# Nanobody edits at the interface with the bacterial RQC P-site tRNA stabilizing factor

## The target and its site

The target was the RQC P-site tRNA stabilizing factor, a bacterial protein of ribosome-associated quality control.

Target sequence, possibly a single domain: MRLDKFLKISRIIKRRTVAKDFALSERIMVNGRVAKPSTLVKTGDIVSLKIGERQTVFEILAIKDNIKAAEAKSLYRIIE

Starting binder, a 126-residue nanobody (VHH): QVQLVESGGGLVQAGGSLRLSCAASGRNLGAFTIGWFRQAPGKEREIVGAIQWSSGTTYYADSVRGRVTISRDYAQNTVYLQMNSLKPEDTAVYYCAAEYVVFDEIRIKPSSYRYWGQGTQVTVSS

In silico complex, binder last:
Amino acid sequence: MRLDKFLKISRIIKRRTVAKDFALSERIMVNGRVAKPSTLVKTGDIVSLKIGERQTVFEILAIKDNIKAAEAKSLYRIIE
Amino acid sequence: QVQLVESGGGLVQAGGSLRLSCAASGRNLGAFTIGWFRQAPGKEREIVGAIQWSSGTTYYADSVRGRVTISRDYAQNTVYLQMNSLKPEDTAVYYCAAEYVVFDEIRIKPSSYRYWGQGTQVTVSS
């Protein structure tokens, strides 16, 4: 699944255009590498987001299309 | 890019009121949290309060609870900080800041915000 789509489906970033902006601004790393909006992600991937000057790290737990908003948090685990 | 300009600062007597404005340009605020911060001389920058633009959800720091209100004007792309019952300890440079909403959270640390205004001075005389 594309990184930008995962961020939207997981509700981590509600707008796909914002997820694309984060990745294009080099604010996202996947498994220690700077990611692109089109970077493919899978279960077990470690993702970091730069929010301002700070970093939040999460693990992808599942890749699912058509997930309900109430279940979206089950797709990842915040590691920090 | 988002550009932020604060205005409405000045000198006010203790017990008085003041409304600060944060005008935004360059981009729609719909995906943003707008935070108000202040920095007194010799102190660290601290949050006053914040608003998520789209939801209207607000946060207020304990130090100003009950004395401030944050509101938004969609037409002017502007966020206001209304401050009442001002005290000498409210004397500071006031900043507005913006960051995208991520994890559906209101961030309270200055380091969590990417875009900053230049600041406006508020001075409260005793």

Numbering is sequential along each chain and follows no antibody scheme. The site combined a helical face (Val18, Asp21, Phe22, Ser25), strands (Leu49, Lys50, Ile51, Arg54, Thr56, Tyr76, Ile78) and loops (Ile12 to Arg15, Arg27, Gly52, Glu53). The nanobody approached it mainly through CDR3, with some contact from CDR1.

All structures and binding outcomes were computer predictions, and none was measured. Each variant was built on, and compared with, the best design up to that point, called the template.

## CDR3 and the charged rim

Variant 1 changed binder arginine 107 to tyrosine and tyrosine 113 to histidine. Arg107 had packed against target Ile51, while Tyr113 had only grazed target Gly52. With these edits, the binder was expected to bind more tightly, and it became the template. Both new residues kept the same partners. Elsewhere, binder Asn28 gained a hydrogen bond to target Asp21, and binder Ser111 lost one to target Arg54. A neutral ring may have suited Ile51 and its basic surroundings better than arginine, although the two edits were not separated.

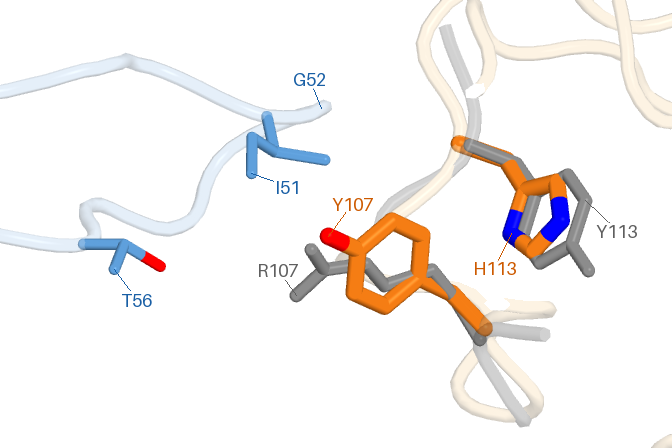
Arginine 107 to tyrosine and tyrosine 113 to histidine near target Ile51, Gly52 and Thr56, with old side chains gray, new ones orange and target residues blue. Each close-up shows one of several predicted models, with close polar atoms joined by dashes; a bond that most other predictions lack is treated as absent in the text.

Variant 2 changed binder glutamate 99 to alanine, aspartate 104 to serine and arginine 114 to lysine. Glu99 had formed a salt bridge with target Arg27, packed on Ile51 and hydrogen-bonded to the Gly52 backbone. Asp104 had paired with target Lys14, and Arg114 had rested on target Arg27, near the equally positive Lys50. This variant probably bound far worse. No reliable pose emerged, plausibly because two salt bridges were removed together.

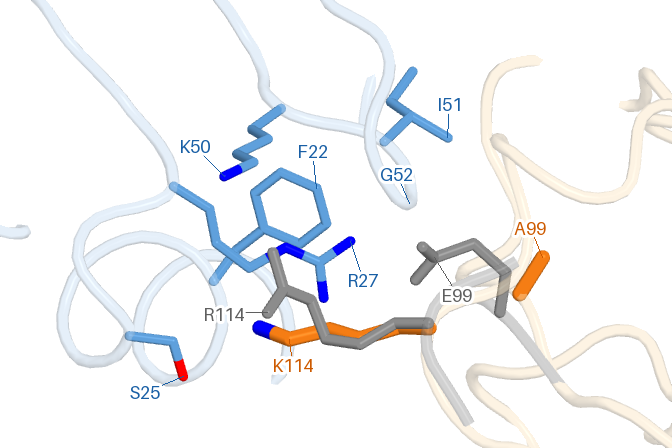
Arginine 114 to lysine and glutamate 99 to alanine, laid onto the template pose near target Arg27, Lys50, Ile51 and Gly52.

Variant 3 changed binder asparagine 28 to serine and aspartate 104 to arginine. The old residues had supplied the hydrogen bond to target Asp21 and the salt bridge to target Lys14, respectively. The predicted effect was a large reduction in binding. Ser28 held no stable contact, and Arg104 merely brushed target Arg11 and Ile12. Placing a positive charge beside a basic loop was a likely cause, though the lost hydrogen bond could have contributed.

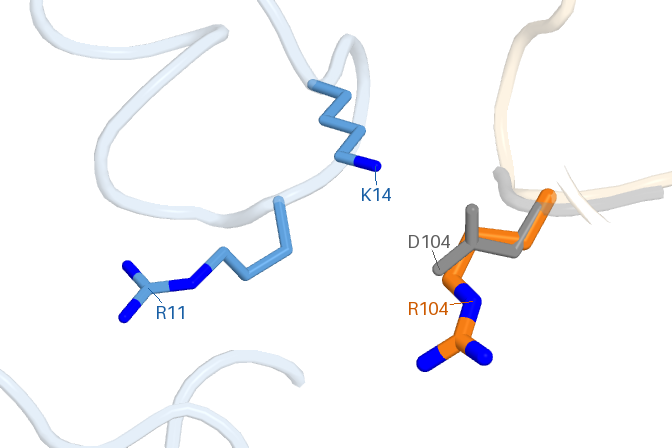
Aspartate 104 to arginine, with target Arg11 and Lys14.

## The helical face and hydrophobic patch

Variant 4 changed binder glycine 30 to serine, glutamate 99 to alanine and tyrosine 100 to phenylalanine. Gly30 had skimmed target Arg15, and Glu99 had engaged target Arg27, Ile51 and Gly52. Tyr100 had packed on target Val18 and Phe22 and hydrogen-bonded to Asp21. Assessed against the target, the variant showed a large loss in predicted affinity. It could not be placed with confidence. The alanine at 99, shared with variant 2, was a reasonable suspect because it could replace neither of glutamate's polar interactions.

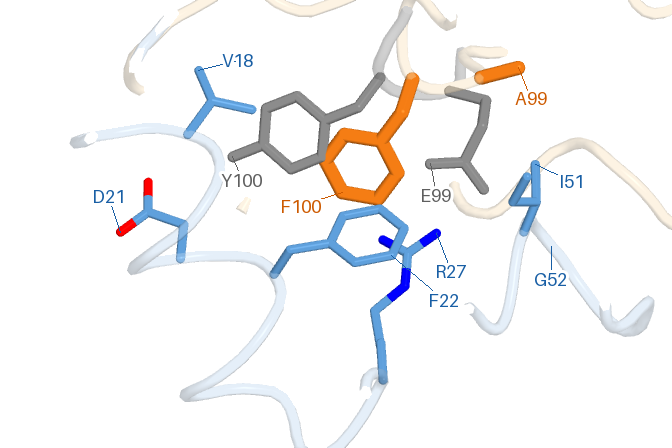
Tyrosine 100 to phenylalanine and glutamate 99 to alanine, laid onto the template pose near target Val18, Asp21, Phe22 and Arg27.

Variant 5 changed binder valine 101 to glycine, aspartate 104 to tryptophan and histidine 113 to tyrosine. Val101 and His113 had lightly touched target Ile12 and Gly52, respectively, and Asp104 had paired with Lys14. These edits lowered computed affinity sharply. The binder adopted another pose, in which the Gly101 backbone hydrogen-bonded to target Ser48 and Gln55, while Trp104 and Tyr113 found no steady partner. A more flexible loop lacking its salt bridge may have been unable to hold the original arrangement.

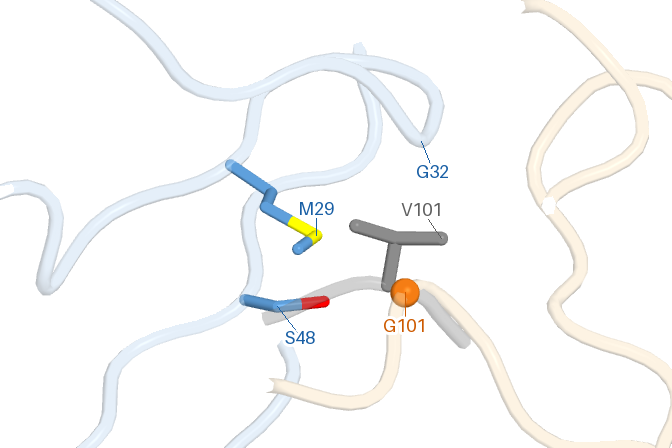
Valine 101 to glycine, with the template laid onto the new pose near target Met29, Gly32 and Ser48.

Variant 6 changed binder tyrosine 100 to phenylalanine and histidine 113 to tyrosine. Tyr100 had contacted target Val18, Phe22 and Asp21, and His113 had grazed Gly52. With this pair, the binder was expected to bind much less tightly. Phe100 retained the packing on Val18 and Phe22 but lacked the hydroxyl to bond with Asp21, and Tyr113 still grazed Gly52. Binder Asn28 also lost Asp21. Binder Ser111 stopped packing on target Arg54, which gained a salt bridge from binder Glu105. In this setting, losing both hydrogen bonds to Asp21 may have outweighed that gain.

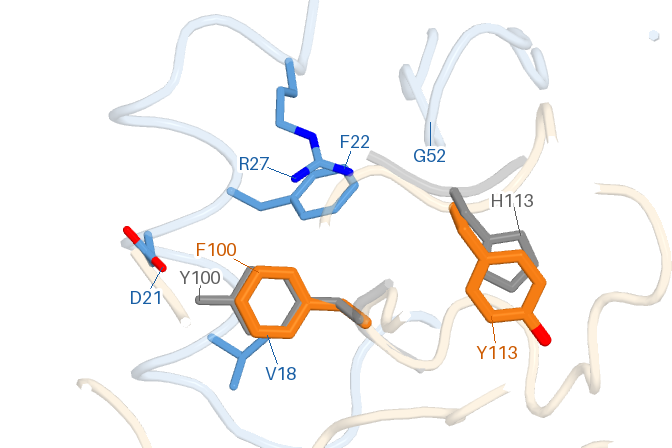
Tyrosine 100 to phenylalanine and histidine 113 to tyrosine, with target Val18, Asp21, Phe22 and Gly52.

Variant 7 changed binder tyrosine 100 to tryptophan and phenylalanine 103 to serine. Tyr100 had lain against the target helix. Phe103 had packed among target Ile12, Leu49, Ile51, Thr56, Tyr76 and Ile78, and made a backbone hydrogen bond with Ile12. The variant probably bound far worse, and its placement was uncertain. A small polar serine would leave this largely hydrophobic patch unfilled, although the bulkier ring at 100 might also have interfered.

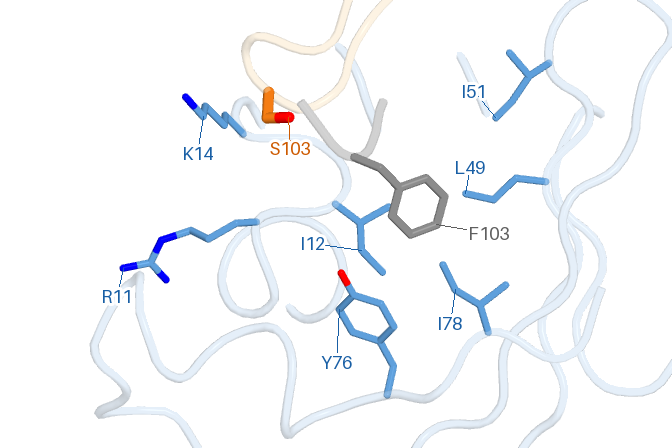
Phenylalanine 103 to serine, laid onto the template pose near target Ile12, Leu49, Ile51, Tyr76 and Ile78.

Variant 8 changed binder aspartate 104 to serine, serine 112 to alanine and arginine 114 to lysine. Asp104 had paired with target Lys14, Ser112 had brushed target Ile51, Gly52 and Arg54, and Arg114 had lain near target Arg27 and Lys50. The modelled effect was to reduce binding greatly. In an altered pose, Ser104 hydrogen-bonded to target Lys50, while Ala112 and Lys114 just reached target Glu80 and Ile79, respectively. Loss of the Lys14 salt bridge was again a plausible contributor.

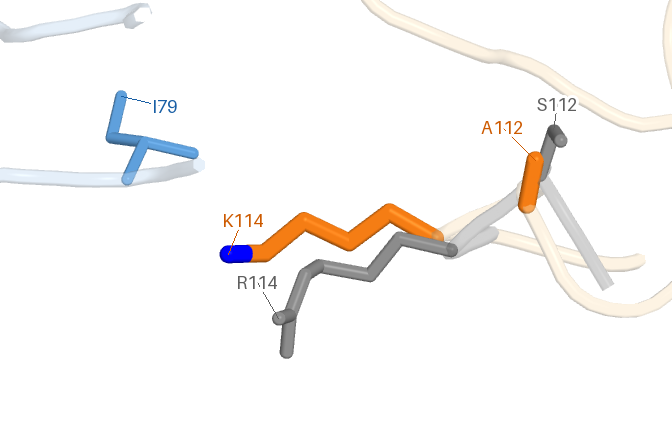
Arginine 114 to lysine and serine 112 to alanine, with the template laid onto the new pose near target Ile79.

Variant 9 changed binder valine 102 to proline and histidine 113 to tyrosine. Val102 had nestled against target Ile13, Phe22 and Ile51, whereas His113 had scarcely reached Gly52. The result was a large loss in computed affinity, with no dependable pose. Proline restricts the backbone and lacks an amide hydrogen, so it may have distorted the segment presenting both Val102 and Phe103.

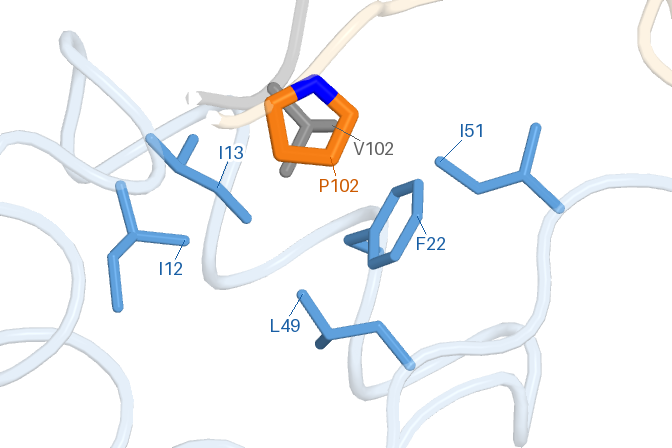
Valine 102 to proline, with target Ile12, Ile13, Phe22, Leu49 and Ile51.

## CDR1 and the CDR3 flank

Variant 10 changed binder glycine 30 to asparagine and histidine 113 to tyrosine. The old residues had made only glancing contact with target Arg15 and Gly52, respectively. These edits lowered predicted affinity. Both light contacts persisted, and binder Tyr100 gained packing on target Asp21 and Arg27. As in variant 6, binder Glu105 paired with target Arg54, while the Asn28 hydrogen bond and Ser111 packing disappeared. These mixed changes did not clearly explain the decline.

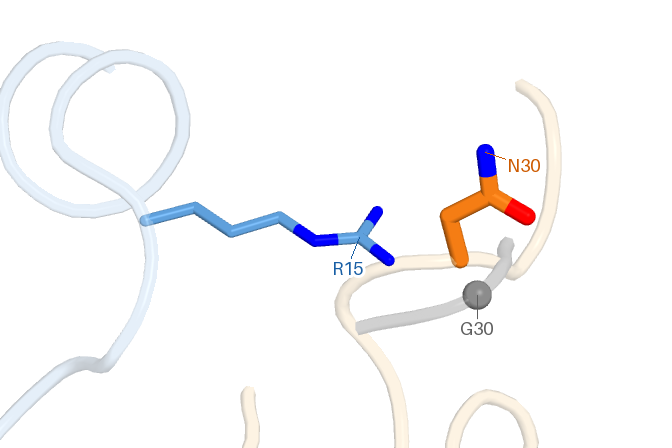
Glycine 30 to asparagine, beside target Arg15.

Variant 11 changed binder tyrosine 107 to glutamate, serine 111 to glutamate and histidine 113 to tyrosine. Tyr107 had packed on target Ile51, and His113 had grazed Gly52. Ser111 had packed on target Arg54 and shared a backbone hydrogen bond with Glu53. With these edits, the binder was expected to bind far less tightly. The pose shifted, and none of the new residues maintained contact. A carboxylate was presumably a poor partner for Ile51, even on a target rich in basic residues.

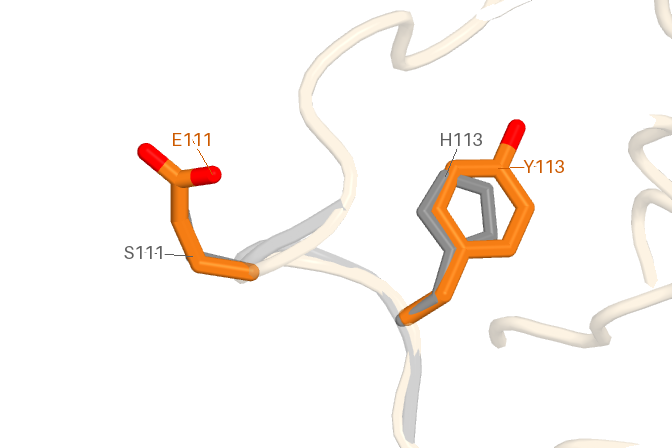
Serine 111 to glutamate and histidine 113 to tyrosine, with the template laid onto the new pose and no target residue near enough to draw.

Variant 12 changed binder glycine 30 to arginine and tyrosine 107 to serine. Gly30 had lain at the edge of target Arg15, and Tyr107 against Ile51. This variant probably bound much worse. No credible pose was found. Arg30 could have been repelled by Arg15, and Ser107 was likely too small to cover Ile51.

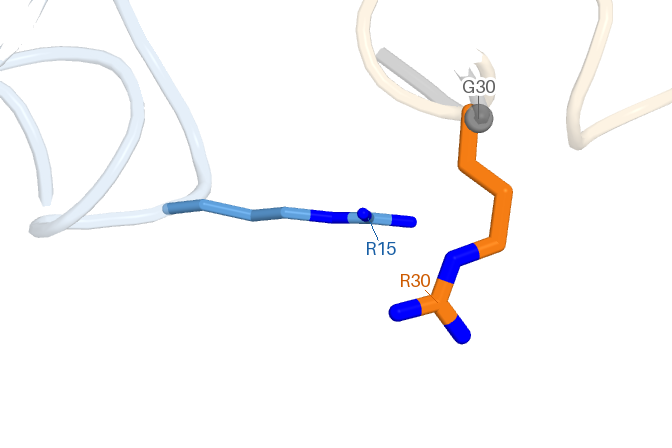
Glycine 30 to arginine, laid onto the template pose beside target Arg15.

## The surroundings of target Asp21 and Arg27

Variant 13 changed binder tyrosine 100 to phenylalanine, histidine 113 to tyrosine and arginine 114 to glycine. Tyr100 had contacted target Val18, Asp21 and Phe22, and His113 had grazed Gly52. Arg114 had packed on target Arg27, close to both its positive charge and that of Lys50. The predicted effect was to improve binding, and this variant became the template. Phe100 now packed on target Asp21, Phe22, Ser25 and Arg27, while Tyr113 and Gly114 lightly touched Gly52. Binder Tyr115 gained a hydrogen bond to target Arg27, although the Asn28 bond and Ser111 packing were lost.

Variant 6 differed only in retaining Arg114, so the glycine accounted for the large predicted difference between the two. Removing a bulky positive side chain probably relieved repulsion and let Phe100 and Tyr115 approach target Arg27.

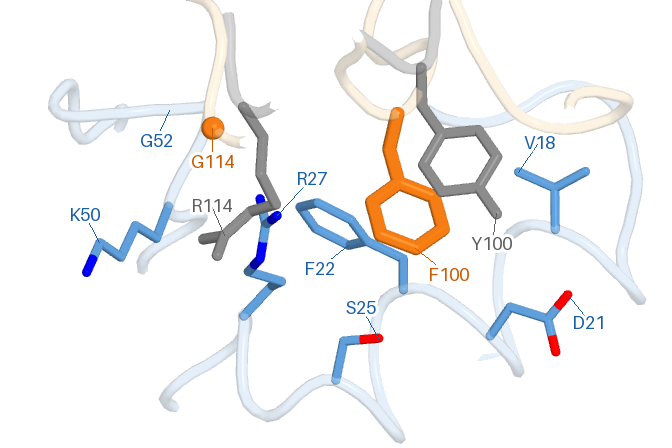
Tyrosine 100 to phenylalanine and arginine 114 to glycine, with target Asp21, Phe22, Ser25, Arg27 and Lys50.

Variant 14 changed binder aspartate 104 to asparagine and serine 111 to glutamate. Asp104 had packed on and paired with target Lys14, and Ser111 had bonded to the target Glu53 backbone. The variant showed a loss in modelled affinity. Glu111 preserved the backbone bond, whereas Asn104 made no lasting contact. Because asparagine resembles aspartate in size, this suggested that the charge mattered, though a cost from Glu111 was not excluded.

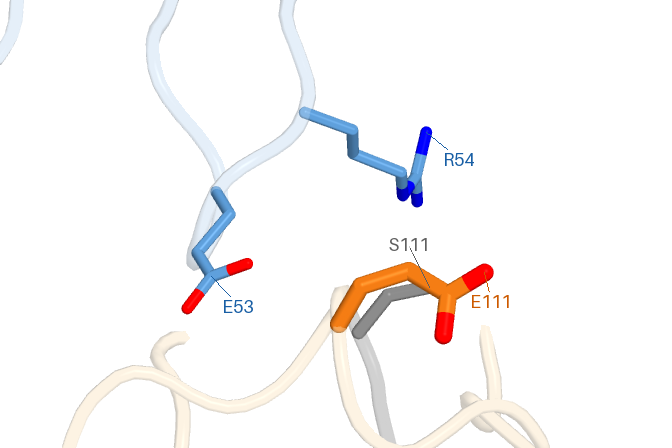
Serine 111 to glutamate, with target Glu53 and Arg54.

Variant 15 changed binder alanine 31 to proline, valine 102 to methionine and tyrosine 115 to glutamine. Ala31 had packed on target Val18, Val102 on Ile13, Phe22 and Ile51, and Tyr115 had hydrogen-bonded to target Arg27. These edits lowered predicted affinity steeply and left the pose unresolved. Methionine may have been too long for the space valine occupied, but a stiffened CDR1 or loss of the Tyr115 bond could also have been responsible.

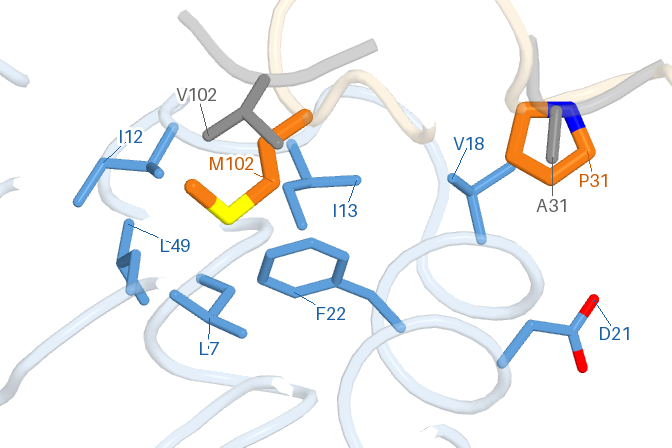
Valine 102 to methionine and alanine 31 to proline, laid onto the template pose near target Ile13, Val18 and Phe22.

Variant 16 changed binder arginine 27 to glutamate and phenylalanine 100 to tyrosine. The binder's Arg27 had brushed target Asp21 and Ser25, and Phe100 had packed on target Asp21, Phe22, Ser25 and Arg27. With these edits, the binder was expected to bind less tightly. Glu27 sat near the like charge of Asp21, and Tyr100 returned to packing on Val18 and Phe22. Either repulsion or the changed ring contacts could have explained the decline.

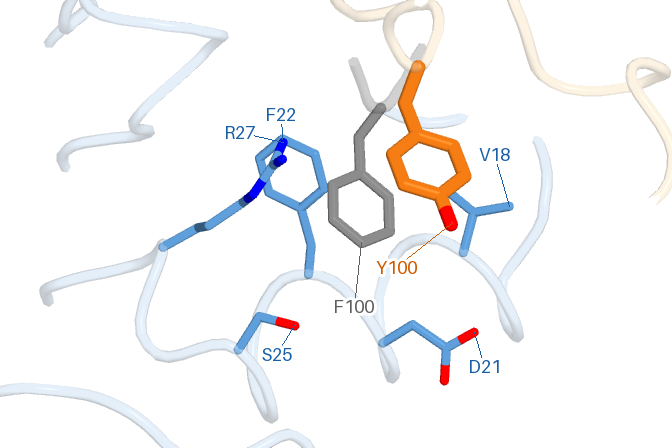
Phenylalanine 100 to tyrosine, with target Val18, Asp21, Phe22, Ser25 and Arg27.

## The complex and its requirements

Variant 13 was the best design overall, with a confidently modelled interface and far better predicted binding than the start. It carried tyrosine 100 to phenylalanine, arginine 107 to tyrosine and arginine 114 to glycine, while position 113 had reverted to tyrosine.

Final sequence: QVQLVESGGGLVQAGGSLRLSCAASGRNLGAFTIGWFRQAPGKEREIVGAIQWSSGTTYYADSVRGRVTISRDYAQNTVYLQMNSLKPEDTAVYYCAAEFVVFDEIYIKPSSYGYWGQGTQVTVSS

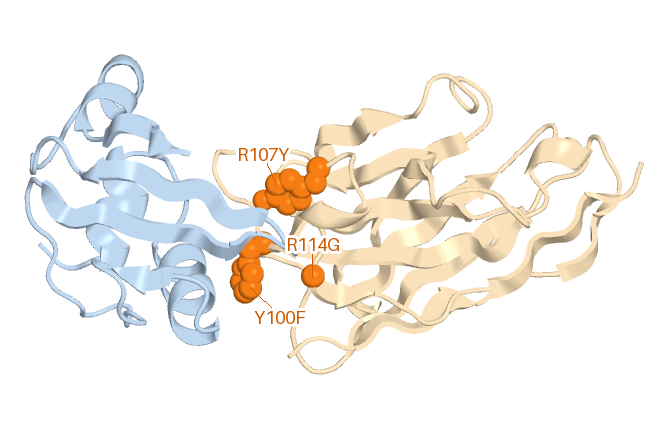
The final complex, with the target pale blue, the binder pale orange and side chains differing from the start as orange spheres.

The predictions favored a hydrophobic CDR3 center: a compact Val102 against target Ile13, Phe22 and Ile51, an aromatic Phe103 in the patch around Ile12, Leu49, Tyr76 and Ile78, and Tyr107 on Ile51. Position 100 presented a ring to the helix, with phenylalanine favored only alongside Gly114. Around this center, binder Glu99, Asp104 and Glu105 paired with target Arg27, Lys14 and Arg54, respectively. Binder Tyr115 and Ser112 added hydrogen bonds to target Arg27 and Arg54, and Ser111 bonded to the Glu53 backbone.

The predictions disfavored removing the acids at 99 or 104, replacing Val102 with proline or methionine, and putting small polar or acidic residues on the hydrophobic contacts. They also argued against positive side chains beside target Lys14, Arg15 or Arg27, and against an acid beside Asp21. Most of these preferences were inferred from combined edits. The most direct comparison favored glycine over arginine at binder position 114, next to the target's basic rim.